Client: This site mixes greasy helical surface with many charged side chains, especially arginines. How does a binder satisfy both? The target is a DNA-binding MarR family transcriptional regulator from Actinomycetes.

Target sequence: MALDERRTAAYFALLEASGLLQQLMEDQLRRDGELSYLQFFLLARLAEAPQGSMRMTDLADTLLHSRSGLSYQASKLESAGLLRREPSPDDERSVTAVITDQGRAKLADVLPGHVALVQEGMFDALDDRQADTLADALDSVRNRLRALAPSSAERRRNRS

Starting 90-residue minibinder: MSRSKRLYGEIFLLGFRMEREMLEAEDRLYDIFEAMGLSDKEVNRRVEKENERVEKEIRRKYAEPFRKLNEALEEQLRRDRRNGGRGRRR

Backbone model:
Amino acid sequence: MALDERRTAAYFALLEASGLLQQLMEDQLRRDGELSYLQFFLLARLAEAPQGSMRMTDLADTLLHSRSGLSYQASKLESAGLLRREPSPDDERSVTAVITDQGRAKLADVLPGHVALVQEGMFDALDDRQADTLADALDSVRNRLRALAPSSAERRRNRS
Amino acid sequence: MSRSKRLYGEIFLLGFRMEREMLEAEDRLYDIFEAMGLSDKEVNRRVEKENERVEKEIRRKYAEPFRKLNEALEEQLRRDRRNGGRGRRR
Repeated sequence: MALDERRTAAYFALLEASGLLQQLMEDQLRRDGELSYLQFFLLARLAEAPQGSMRMTDLADTLLHSRSGLSYQASKLESAGLLRREPSPDDERSVTAVITDQGRAKLADVLPGHVALVQEGMFDALDDRQADTLADALDSVRNRLRALAPSSAERRRNRS
Repeated sequence: MSRSKRLYGEIFLLGFRMEREMLEAEDRLYDIFEAMGLSDKEVNRRVEKENERVEKEIRRKYAEPFRKLNEALEEQLRRDRRNGGRGRRR
């Protein structure tokens, strides 16, 4: 079946809601921590990772961003003292990023506003049932889109 | 750093941990189905189907930790409001 009025509305609503949320997040992150959207998610991913560290190629794959663009942003954060980069322990040709205590402190400064924005912007408009349904629907859509897109995980299986 | 800021951070990073666990589980599903000698198309189909179950299970696992942190944050915010936000005693 082609798109009907409800599917069309959902498609455009998703695109606009995503864009508006990102605009509001950019403003909040700049205001509260002088961070861009990408810089914030780079630091957050590191802060969660074991030992606060992650290979730059893994970061690029996880953040769905070009390696050169991510490397540029990482160099700016390193100059600000929020992370450092070093040769990877098992392969000195690869680079590992490590969050610093200053980087963790920067995240702590921006996270209350960030969480409040997500709650107010997305979930205050929904009751619990709607939020649960949204989570299930978006999981299904994301899993389908991953299956349609060539992924690093699919490439990892290139053994014959 | 204030206690409420710390709790916001813990909640946010718990979400990142849950997401990473979901990605790692997906990688393991690819490993399992590839070891069975299935075509790439069949592997993708089975991973998509199993991911629905696995992600639901992971979300269920994280429900209690999220609830505890959110309760702690709500209590802390009520305490901060009663104290007038300046640390003065009444």

Consultant: The binder's first helix covers the greasy patch, and both helices offer charged partners. These binders have not been made or assayed; all structures and outcomes are computed. Each mutant is compared with the baseline, the best design so far.

Client: Binder D40, in helix 2, forms a salt bridge with target R157 but lies near target E154. Evaluate the effect of D to I at position 40 on affinity.

Consultant: Predicted affinity decreases sharply, so D40 stays. Isoleucine finds no lasting partner, and binder D27 and E55 lose their bridges to target R156 and R142. The attraction to R157 probably outweighs any repulsion from E154.

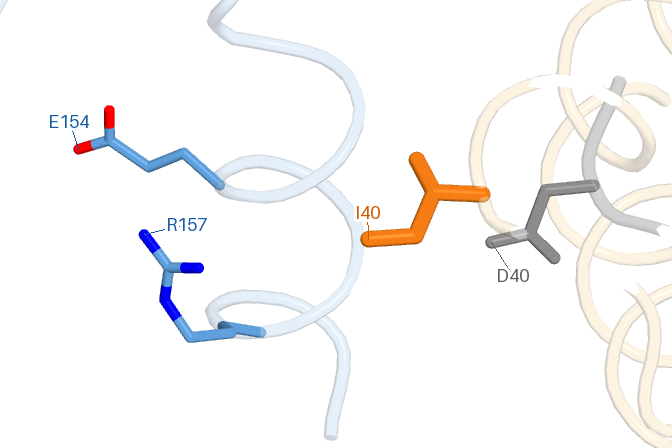
D to I at position 40, with the old side chain gray, the new one orange, and target E154 and R157 blue. Dashes in these pictures mark polar contacts in a single prediction; the discussion ignores those that don't recur across predictions.

Client: Binder E19, in helix 1, pairs with target R45. Binder E55, in helix 2, pairs with target R142 and hydrogen-bonds to N143, close to D139. Do E to Q at position 19 and E to T at position 55 confer improved recognition?

Consultant: Yes, predicted recognition improves, and both enter the baseline. Q19 hydrogen-bonds to target R45, and T55 to target D139. Removing a negative charge beside D139 may help, though neither mutation is assessed alone.

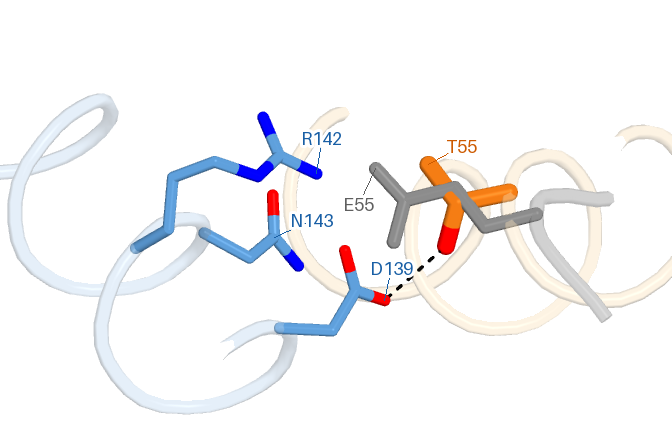
E to T at position 55, with target D139, R142 and N143.

Client: In this baseline, binder E34 in helix 1 bridges to target R156. How does E to G at position 34 alter recognition?

Consultant: Modelled recognition is essentially unchanged, and E34 stays. Glycine makes no steady contact, and binder D31 also loses its bridge to R156, suggesting that these pairings are dispensable.

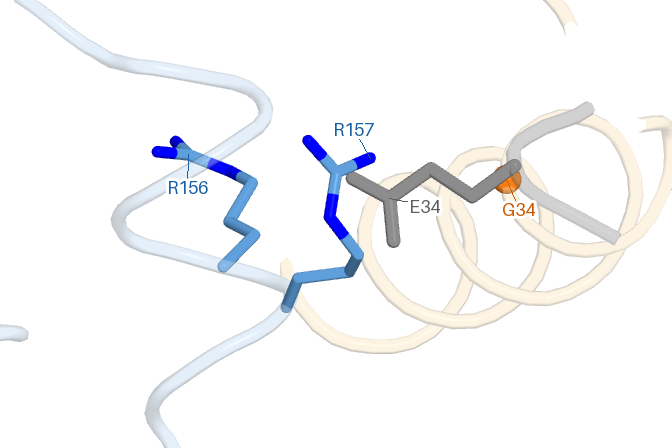
E to G at position 34, with target R156 and R157.

Client: Binder F12, in helix 1, nestles against target F40, L111, H114 and V115. Would F to A at position 12 be a step backward?

Consultant: Yes, predicted binding worsens greatly. Alanine reaches only L111, and binder R20 loses touch with target P50. New contacts with target N143 do not compensate. A methyl group seems too small for this hydrophobic patch, and F12 stays.

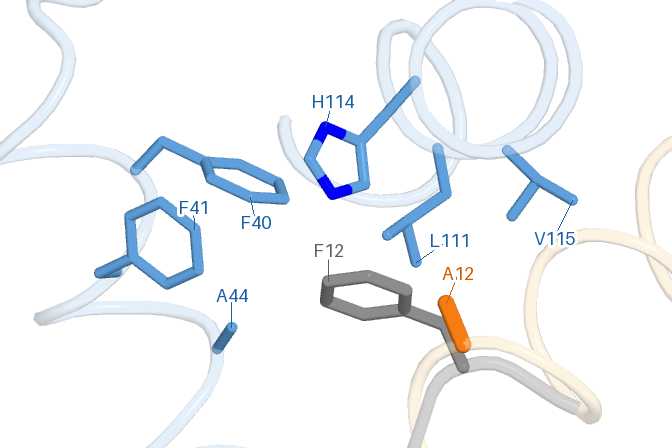
F to A at position 12, with target F40, F41, A44, L111, H114 and V115.

Client: Binder Y8, in helix 1, rests on target P112 and V115. Suppose I say Y to I at position 8 would impair recognition. True?

Consultant: Not true; predicted recognition stays steady. Isoleucine covers the same residues, so a branched hydrophobic group apparently serves as well as the ring. Binder D31 loses its bridge to target R156. The baseline keeps Y8.

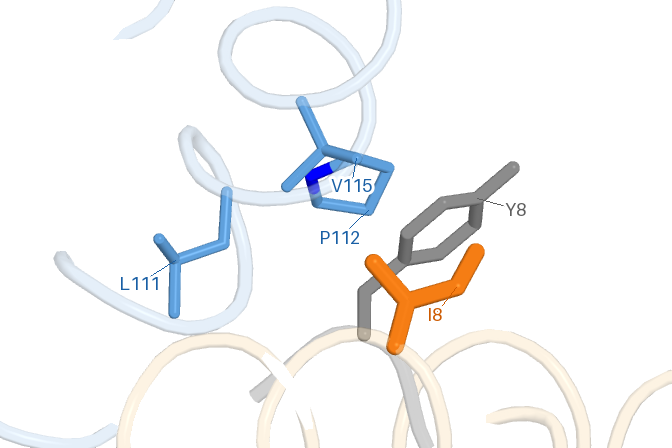
Y to I at position 8, with target L111, P112 and V115.

Client: Along helix 1, Y8 touches target P112 and V115, L13 touches target A44 and A47, and R17 pairs with target E48. Can you tell me whether combining Y to F at position 8, L to K at position 13 and R to Y at position 17 improves or worsens binding?

Consultant: It worsens predicted binding severely, and none is kept. The mutant cannot be placed reliably, so its contacts are unknown. Putting lysine against nonpolar surface or losing the salt bridge could be responsible.

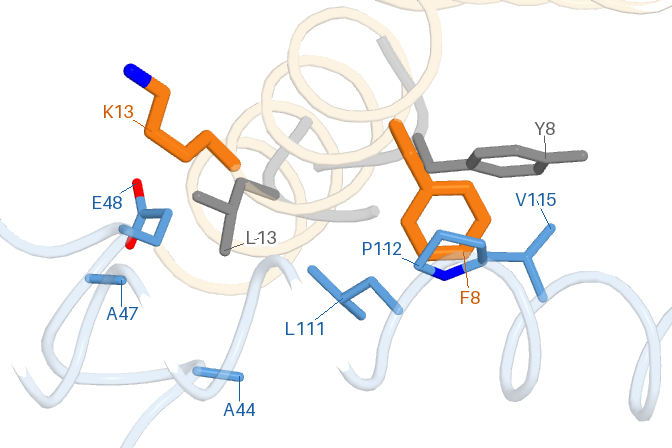
Y to F at position 8 and L to K at position 13, laid onto the earlier design's pose, with target A44, A47, E48, L111, P112 and V115.

Client: Binder F12 fills the patch around target F40, while binder R17 bridges to target E48. Evaluate F to L at position 12 together with R to M at position 17.

Consultant: Expected affinity falls steeply, and the baseline stands. No dependable bound arrangement emerges. Leucine may fill the patch poorly, and methionine lacks arginine's charge, but their effects cannot be separated.

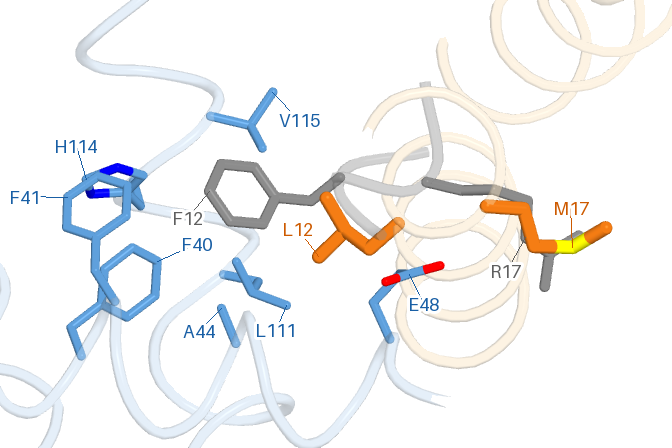
F to L at position 12 and R to M at position 17, laid onto the earlier design's pose, with target residues including F40, E48, L111 and H114.

Client: Besides F12 on that patch, the binder has D31 in helix 1 pairing with target R156, and N51 in helix 2 hydrogen-bonding to target N143. Do F to G at position 12, D to E at position 31 and N to M at position 51 improve recognition?

Consultant: No, computed recognition is far worse, and all are dropped. The docking is too uncertain to describe. Glycine removes the ring and tends to destabilize helices, making it a suspect, although the other mutations may contribute.

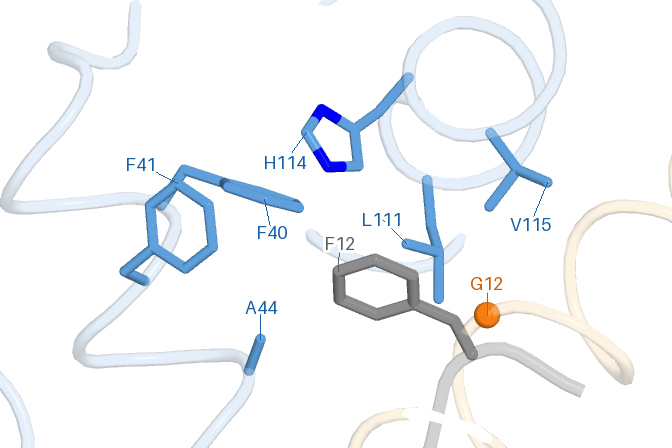
F to G at position 12, with target F40, F41, A44, L111, H114 and V115.

Client: Binder E26, in helix 1, bridges to target R146. The binder's own E48, in helix 2, bridges to target R144 and contacts N143 and A147. How do E to F at position 26 and E to Q at position 48, plus F to Q at position 12 on the greasy patch, alter recognition?

Consultant: Predicted recognition worsens greatly, leaving the baseline in place. There is no trustworthy complex to inspect. A polar amide on the patch and the removal of acids facing arginines are both plausible costs.

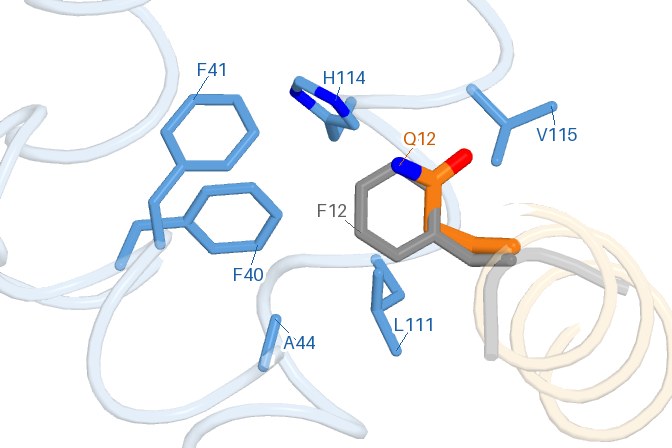
F to Q at position 12, with target F40, F41, A44, L111, H114 and V115.

Client: Binder E26 pairs with target R146, and binder R59, in helix 2, with target D136. Would E to F at position 26 with R to L at position 59 be a step backward?

Consultant: Yes, a large one in predicted binding, so neither is kept. The binder's placement becomes uncertain. Hydrophobic groups presumably suit these charged partners poorly, but either mutation could dominate.

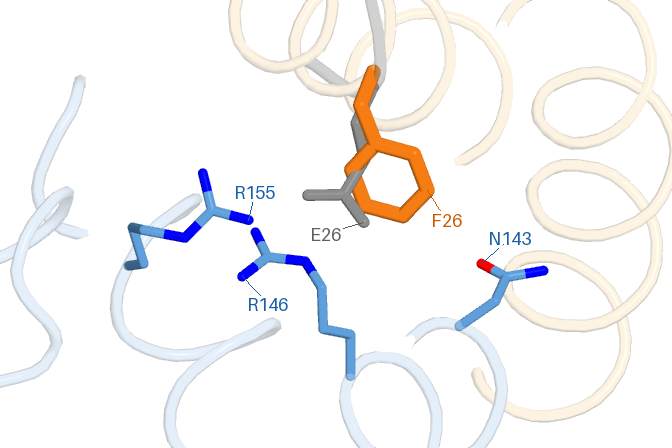
E to F at position 26, laid onto the earlier design's pose, with target N143, R146 and R155.

Client: Binder D31 bridges to target R156. My claim is that D to Y at position 31 would impair recognition. True?

Consultant: Not true; modelled recognition holds steady, and D31 remains. Tyrosine has no stable partner, while binder T55 gains contacts with target D139 and R142. The bridge from position 31 again looks optional.

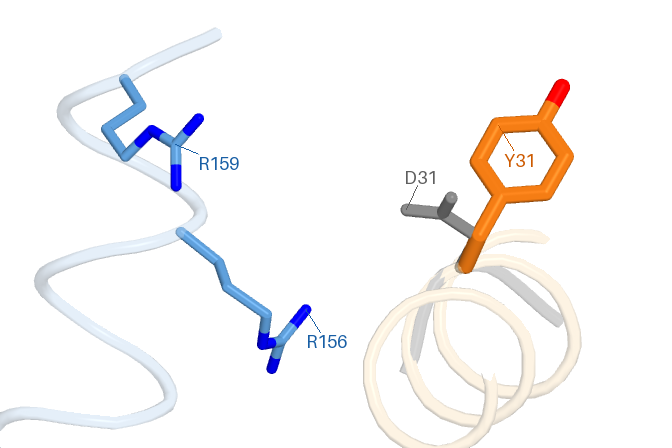
D to Y at position 31, with target R156 and R159.

Client: Binder L13 lies against target A44 and A47. Can you tell me whether L to F at position 13 improves or worsens binding?

Consultant: Neither; the prediction looks neutral, so L13 stays. The ring keeps those contacts and also reaches target E48 and L111. There seems to be room for it, but the added contact brings no evident benefit.

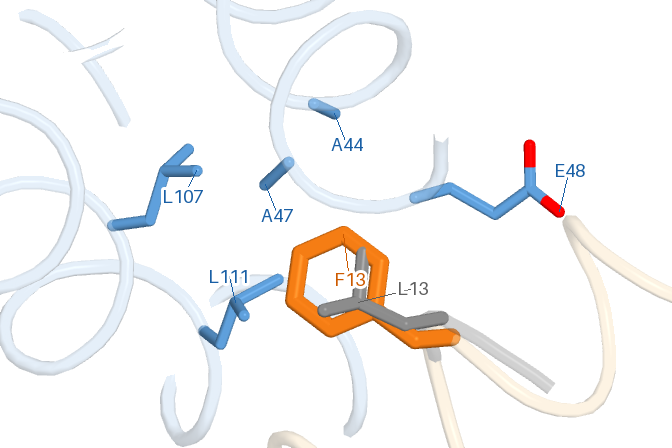
L to F at position 13, with target A44, A47, E48, L107 and L111.

Client: Binder E52, in helix 2, only grazes target N143. Evaluate the effect of E to N at position 52.

Consultant: Predicted affinity increases, and N52 joins the baseline. It hydrogen-bonds to N143, and binder N51 now rests against that residue too. The shorter, neutral amide probably fits this polar spot better.

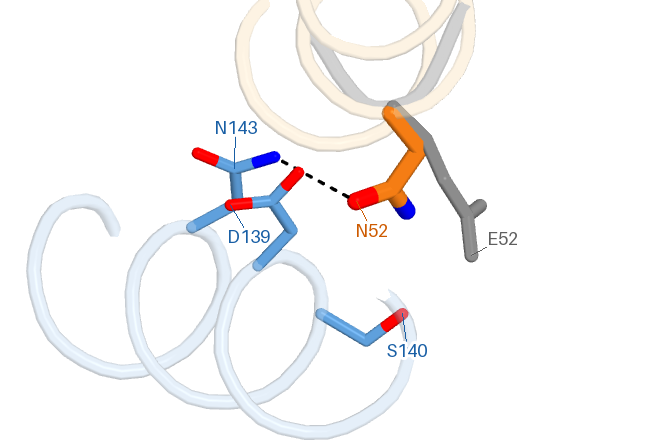
E to N at position 52, with target D139, S140 and N143.

Client: Binder F16, in helix 1, touches target F41, A44, R45 and E48, with a backbone hydrogen bond to R45. Does F to I at position 16 confer improved recognition?

Consultant: No; predicted recognition is unaffected, and the baseline is unchanged. Isoleucine touches only target R45 and E48, while binder R17 gains a bridge to the latter. The ring appears unnecessary here.

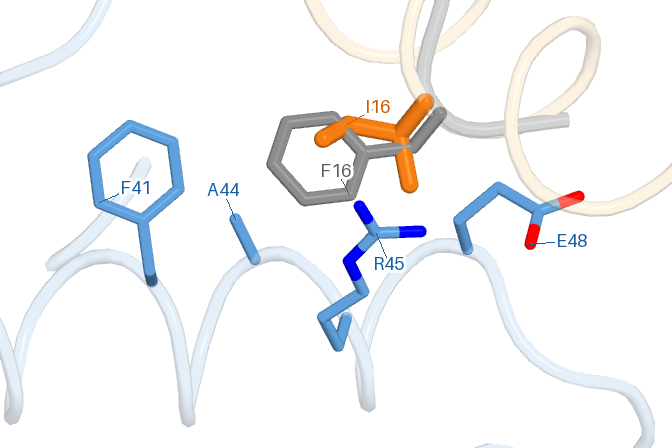
F to I at position 16, with target F41, A44, R45 and E48.

Client: Binder T55 now hydrogen-bonds to target N143. How does T to R at position 55 alter recognition?

Consultant: Computed recognition is about the same, so T55 stays. Arginine bridges to target D139 but also lies against target R142, so attraction and repulsion may cancel. Binder E26 gains a bridge to R142 as well.

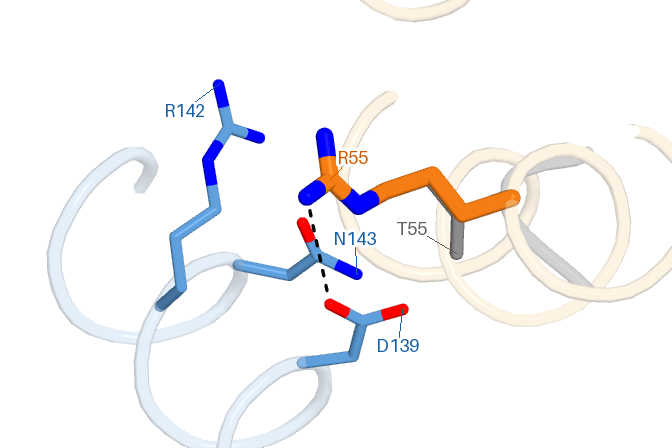
T to R at position 55, with target D139, R142 and N143.

Client: In helix 1, G9 just brushes target L111, F16 covers target F41, A44, R45 and E48, and A25 has no steady partner. Would G to Y at position 9, F to I at position 16 and A to N at position 25 be a step backward?

Consultant: No, a predicted step forward, and all are kept. Y9 hydrogen-bonds to target R104 and lies against it, L107, A108 and L111. I16 touches target A44, R45 and E48, while N25 makes no lasting contact. Binder F12 loses target V115, and binder L13 trades target A44 for E48. Since I16 alone looks neutral, tyrosine covering unused surface is the likeliest explanation, though no mutant isolates it.

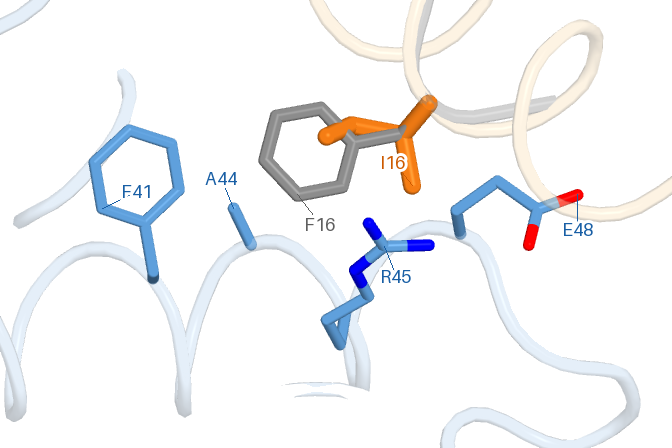
F to I at position 16, with target F41, A44, R45 and E48.

Client: Which design ranks best overall?

Consultant: The one carrying Y9, I16, Q19, N25, N52 and T55. It is predicted to bind far better than the start, with a confidently modelled interface.

Its sequence: MSRSKRLYYEIFLLGIRMQREMLENEDRLYDIFEAMGLSDKEVNRRVEKENNRVTKEIRRKYAEPFRKLNEALEEQLRRDRRNGGRGRRR

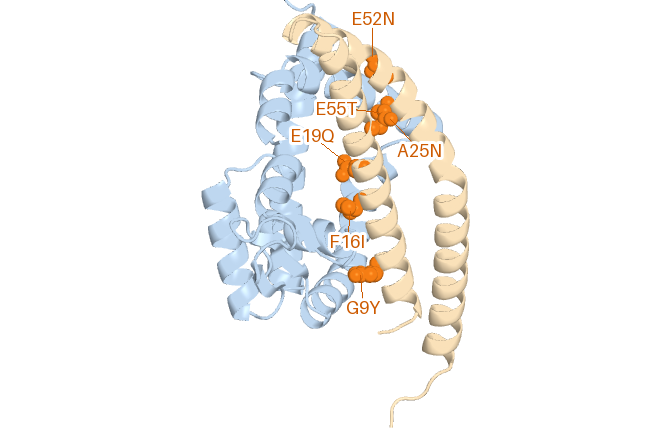
The whole final complex, with the target pale blue, the binder pale orange, and side chains that differ from the start as orange spheres.

Client: What does this target want from a binder?

Consultant: The predictions favor a hydrophobic face on helix 1, anchored by F12 against target F40, L111 and H114. Every mutant replacing that ring fares far worse, though only alanine isolates the effect. Binder positions 8, 13 and 16 accept aromatic or branched hydrophobic side chains, and tyrosine at 9 probably extends the face.

Further along, they favor aspartate at binder position 40 facing target R157, and asparagine at 52 facing target N143. Neutral polar groups at 19 and 55 are favored jointly, while the acids at 31 and 34 look dispensable. Avoid shrinking F12 or making position 40 greasy. On the less direct evidence of combined mutations, also avoid a charge at 13, and preserve the binder's charged R17, E26, E48 and R59.